A binder at this site has to engage exposed strands where acidic and basic side chains sit close together, along with a glycine-rich loop that offers backbone groups, an aspartate and a phenylalanine. Covering such a polar surface means replacing the hydrogen bonds it makes with water. The target is a DUF6894 domain-containing protein from Rhizobium, possibly a single domain of it, and the binder is an antibody Fv. All structures and binding effects here come from computation, not measurement.

Target sequence: MTRYFFDIDNGDGFIPDQMGKNLDRNVEITDEIAQIVTDISNDEINGRDDFRVKVSVRDEAGNPIAVSTMTFATEWLKKES

Starting design: VH: EVQLVQSGAEVKKPGASVKVSCKASGYTFTSHSIHWVRQAPGQGLEWMGRIQPKNGNTNYAQKFQGRVTMTRDTSISTAYMELSRLRSDDTAVYYCARSLRSYWGQGTLVTVSS VL: QSVLTQPPSVSEAPRQRVTISCSGSSSNILVMFVHWYQQLPGKAPKLLIYYDDARAAGVSDRFSGSKSGTSASLAISGLQSEDEADYYCAAIDSSINETVFGGGTKLTVL

Numbering runs sequentially along each chain, without an antibody scheme. Binder residues are marked VH or VL, and unmarked residues are the target's. Each variant is made from and compared with the best design so far, the incumbent.

As a result of VH H35F and VL F33L, much predicted affinity is lost. In the incumbent, VL F33 in CDR-L1 lies against D9, R52, V53, K54 and T69, while VH H35 only grazes D12. The variant cannot be placed reliably on the target, so contacts cannot show which change does the harm.

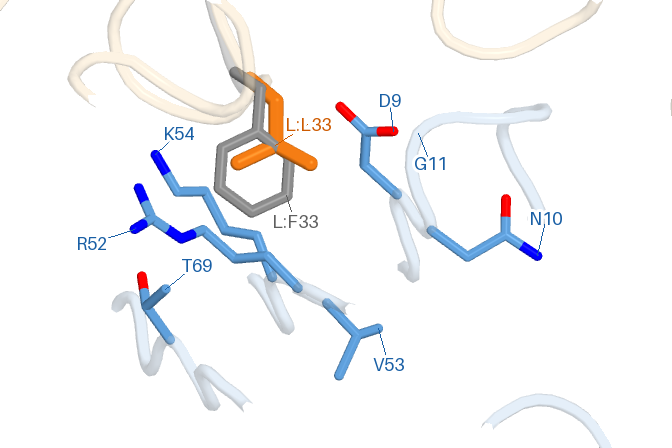
VL F33L beside D9, R52 and K54, with the old side chain gray, the new one orange and target residues blue. Here and below, any dashes link polar atoms that lie close in one sampled model; the discussion ignores those that don't recur across predictions.

The binder is altered by VH S31L and VL I92M, and its predicted grip stays about as it was. VH L31 in CDR-H1 just reaches R48. In CDR-L3, methionine keeps the isoleucine's contact with F14 but gives up G13, and elsewhere VH H35 gains a hydrogen bond to the D12 backbone. Neither change is kept.

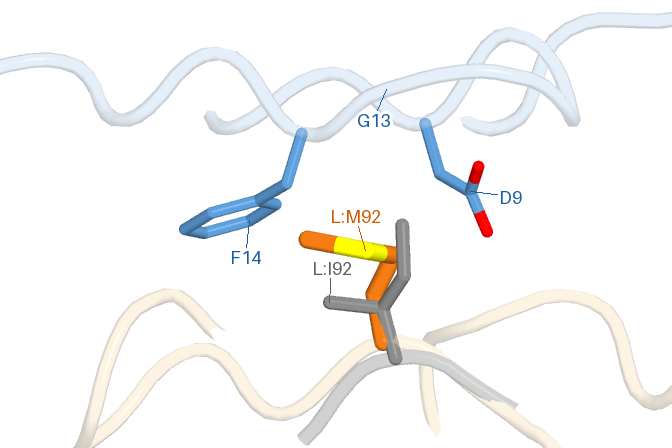
VL I92M with target D9, G13 and F14.

In this model, VH S99H appears to leave the binder no better or worse at binding. The CDR-H3 serine brushes G11 and D12, whereas histidine rests against D12. Closer contact brings no evident benefit, and the starting design remains the incumbent.

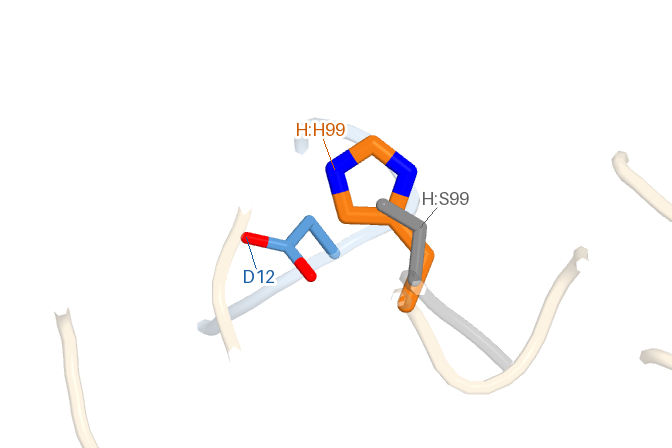
VH S99H with target D12.

The model says VL D53Q and VL N97W weaken the interface. Glutamine removes the charge behind a CDR-L2 salt bridge to R52, and tryptophan adds bulk where asparagine already meets F14. Either could be costly, but the variant's pose is too uncertain to tell.

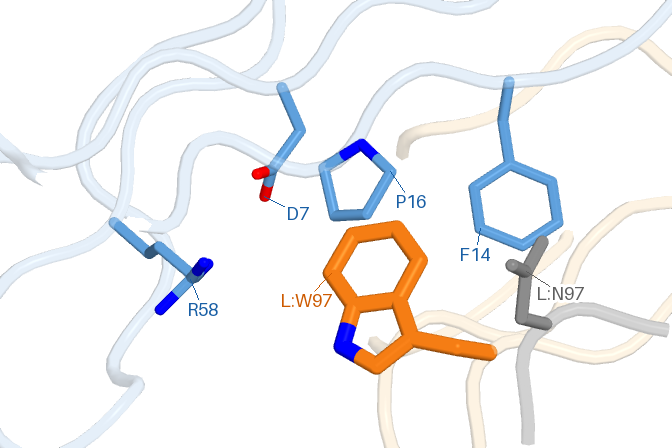
VL N97W with target D7, F14, P16 and R58.

As a result of VL I92G, predicted affinity is gained. Isoleucine covers G13 and F14, while glycine hardly reaches F14. In exchange, VH S33 and VH R50 gain hydrogen bonds to the backbones of D12 and F14 respectively, and VH S99 closes against D12. Removing the side chain probably lets the target loop settle toward VH. This variant becomes the incumbent.

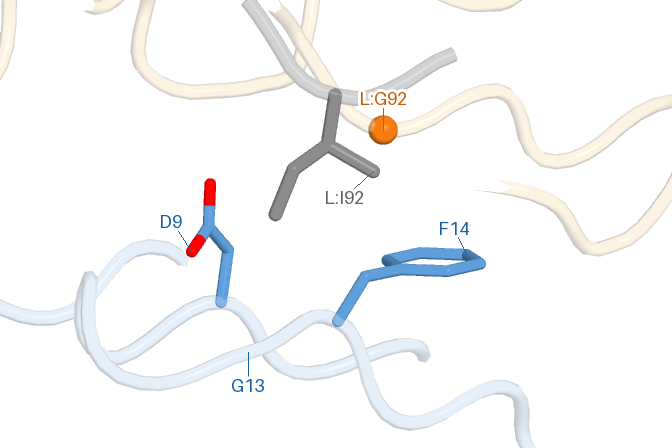
VL I92G with target D9, G13 and F14.

The binder is altered by VH S99H and VL A54Y, and its modelled grip is loosened. The CDR-L2 tyrosine makes fuller contact with D50 and R52 than alanine does. However, histidine lacks the hydrogen bond that VH S99 now makes to D12, and VH S33 loses its bond to the D12 backbone. Histidine, harmless earlier, may fit less well after VL I92G, though the tyrosine could also be responsible.

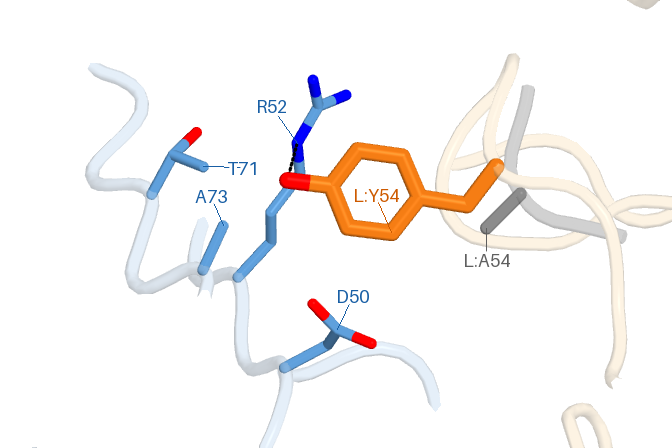
VL A54Y with target D50 and R52.

In this model, VL Y51F appears to leave the binder worse at binding. The CDR-L2 ring still sits against G11, F51 and R52, and its main chain still bonds to R52. The side-chain hydrogen bonds to the N10 and R52 backbones disappear. Since only the hydroxyl is removed, those bonds are the likely source of tyrosine's advantage.

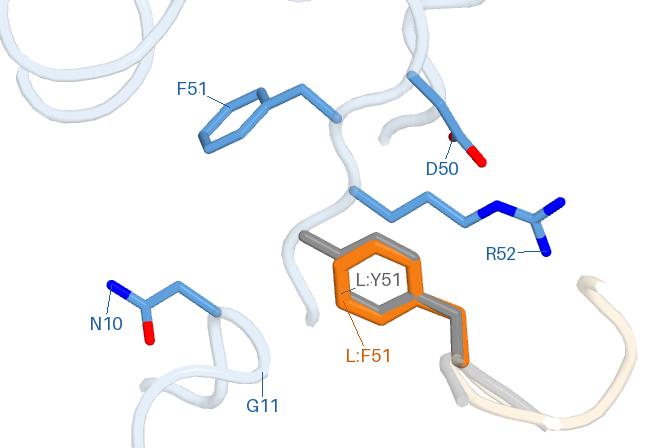
VL Y51F with target N10, G11, F51 and R52.

The model says VH S99D and VL S94D weaken the interface. VH D99 trades a hydrogen bond to D12 for a like charge beside it. VL D94 in CDR-L3 meets F14 more fully than serine does, but brings a carboxylate near D7. VH H35 gains a bond to D12, while VH S33 loses its bond to that residue's backbone. Repulsion at either position is a plausible cause.

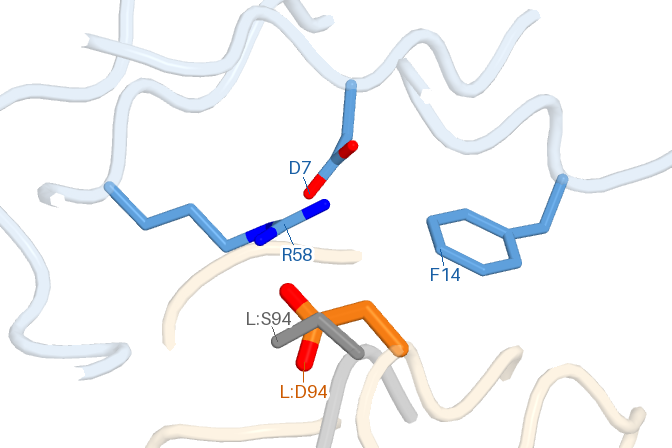
VL S94D with target D7, F14 and R58.

As a result of VL Y51V and VL S94F, computed affinity is lost. Valine retains contact only with R52, and neighbouring VL Y50 loses its hydrogen bond to D50. VL F94 gains packing against F14 and R58. Given the result for VL Y51F, the missing tyrosine is the likelier cause.

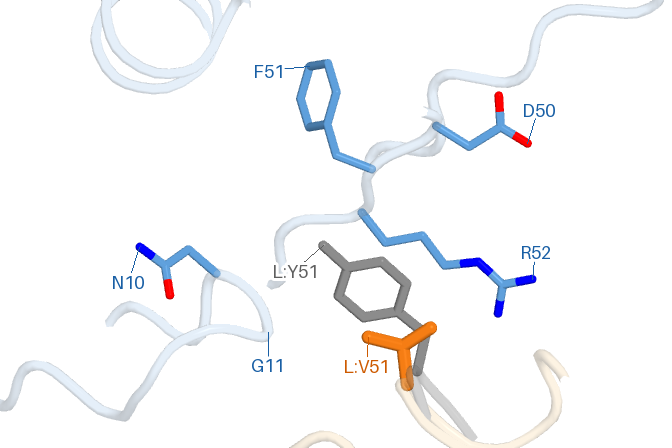
VL Y51V with target N10, G11, F51 and R52.

The binder is altered by VH R50D and VL F33I, and its predicted grip is loosened. The CDR-H2 arginine lies against F14 and bonds to its backbone, whereas the shorter aspartate makes no lasting contact. VL I33 keeps the main-chain bond to D9 and touches D9, N10 and K54, but loses the ring's reach to R52, V53 and T69. Both losses may contribute.

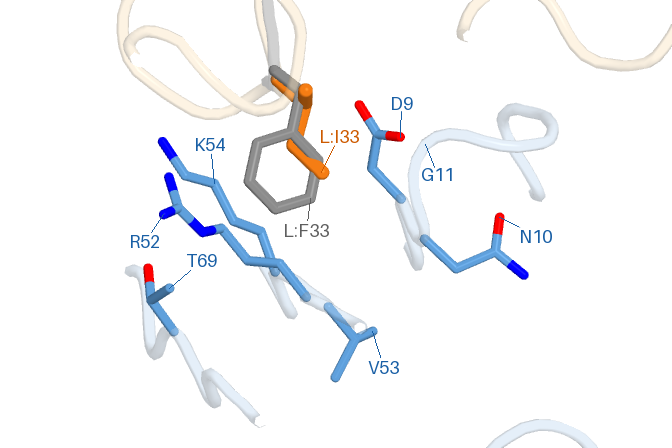
VL F33I with target D9, R52, V53, K54 and T69.

In this model, VH S99G and VL D52E appear to leave the binder better at binding. Glycine gives up the serine's hydrogen bond to D12, but VH L100 and VH R101 now close against that residue, with VH L100 bonding backbone to backbone. VL E52 preserves the salt bridge to K54, while VL V31 slips off V67. Glycine may let CDR-H3 fit more closely around D12, although the longer acid could help too. Both changes enter the incumbent.

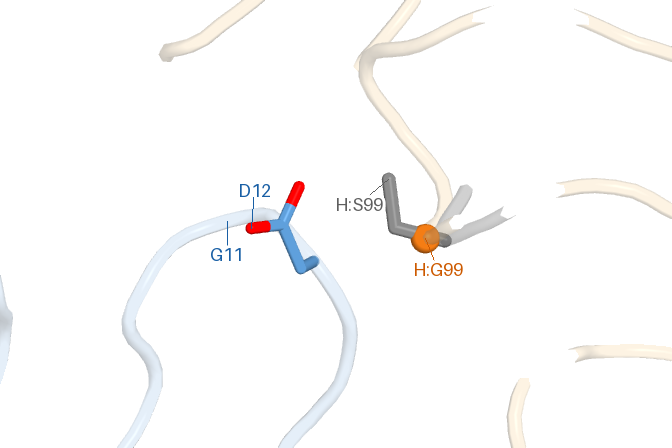
VH S99G with target G11 and D12.

The model says VL M32G and VL S94L strengthen the interface. The CDR-L1 methionine's packing against D9 and F14 largely goes, while leucine covers D7 and F14, which serine only skims. VH S33 and VH H35 gain hydrogen bonds to the D12 side chain, as VH H35 and VH L100 lose theirs to its backbone and VH R101 withdraws from it. The pair may reseat the loop by supporting F14 from another direction. Both changes are carried forward.

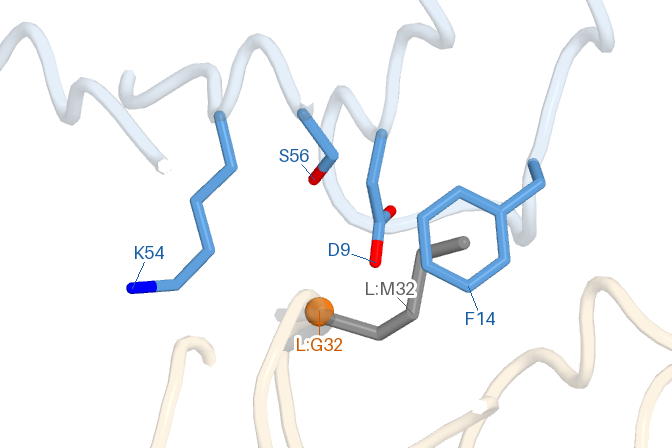
VL M32G with target D9, F14 and K54.

As a result of VH Q52E and VL G92I, a great deal of predicted affinity is lost. The restored isoleucine again covers G13 and F14, and VH S33 and VH H35 lose their bonds to the D12 side chain. D12 instead forms a salt bridge with VH R101 and a backbone bond with VH H35. This fits the idea that bulk at VL 92 displaces the loop. VH E52 may share the blame, since it loses glutamine's faint contact with D12 and adds negative charge.

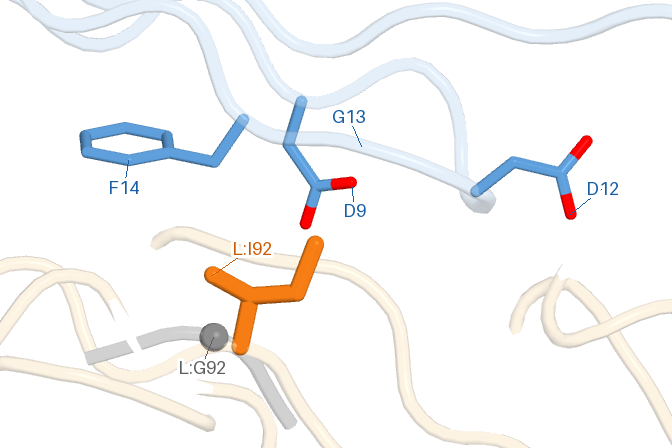
VL G92I with target D12, G13 and F14.

The binder is altered by VL Y51T, and its computed grip is loosened. Threonine touches and hydrogen-bonds to R52, but loses the tyrosine's contacts with N10, G11 and F51. A hydroxyl on a short side chain apparently cannot stand in for one at the end of a ring.

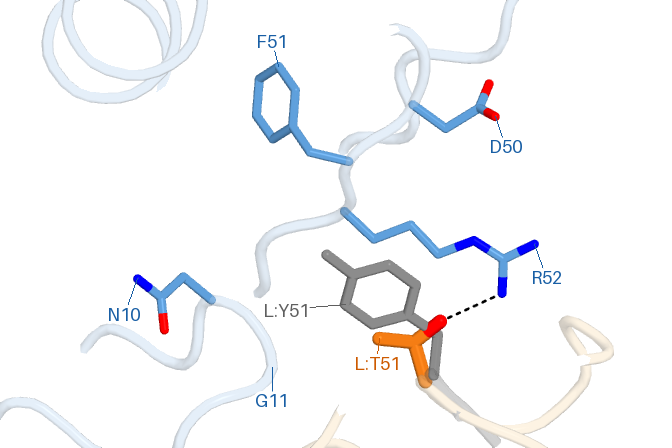
VL Y51T with target N10, G11, F51 and R52.

In this model, VL S26E and VL H35D appear to leave the binder far worse at binding. VL 26 stays clear of the target in both forms. VL H35 in CDR-L1 rests on G11 and bonds to its backbone, and aspartate does neither. The pose shifts and the VH bonds around D12 rearrange. Replacing histidine with an acid near an acidic loop is the likelier cause, though it is not tested alone.

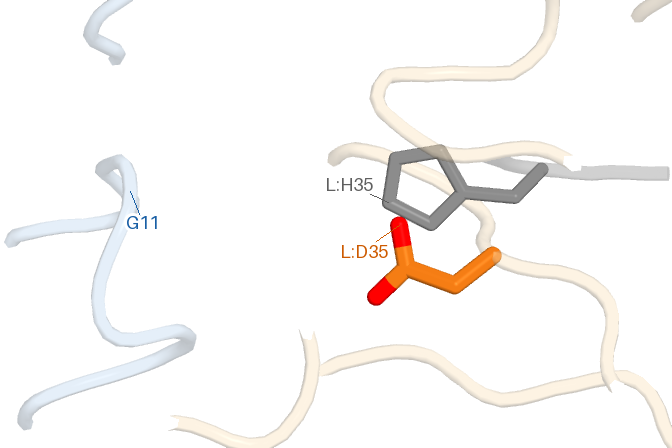
VL H35D with target G11.

The best design overall carries VH S99G with VL M32G, D52E, I92G and S94L. It is predicted to bind far better than the starting design, and its interface is modelled with confidence.

Final design: VH: EVQLVQSGAEVKKPGASVKVSCKASGYTFTSHSIHWVRQAPGQGLEWMGRIQPKNGNTNYAQKFQGRVTMTRDTSISTAYMELSRLRSDDTAVYYCARGLRSYWGQGTLVTVSS VL: QSVLTQPPSVSEAPRQRVTISCSGSSSNILVGFVHWYQQLPGKAPKLLIYYEDARAAGVSDRFSGSKSGTSASLAISGLQSEDEADYYCAAGDLSINETVFGGGTKLTVL

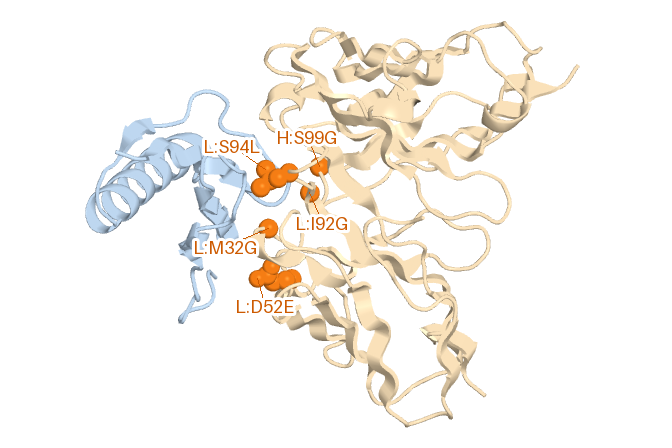
The final complex, with the target pale blue, the binder pale orange and the side chains that differ from the start as orange spheres.

Along the target's strands, the predictions favor aromatic residues flanked by acids. Tyrosine at VL 51 has the firmest support, as its ring spans loop and strand while its hydroxyl bonds to the target backbone. Phenylalanine at VL 33 also appears preferred, as does histidine at VL 35 beside G11, though both are changed only alongside other positions. Acids at VL 52 and VL 53 pair with K54 and R52.

Around the loop from G11 to F14, the predictions favor room and hydrogen-bond donors. Glycine at VL 92 helps on its own, while glycines at VH 99 and VL 32 and a leucine at VL 94 against F14 belong to favorable pairs. VH S33, VH H35, VH R50 and the VH L100 main chain supply the bonds to D12. The predictions argue against bulk at VL 92, trimming the aromatic residues, and placing new carboxylates near D7 or the D12 loop.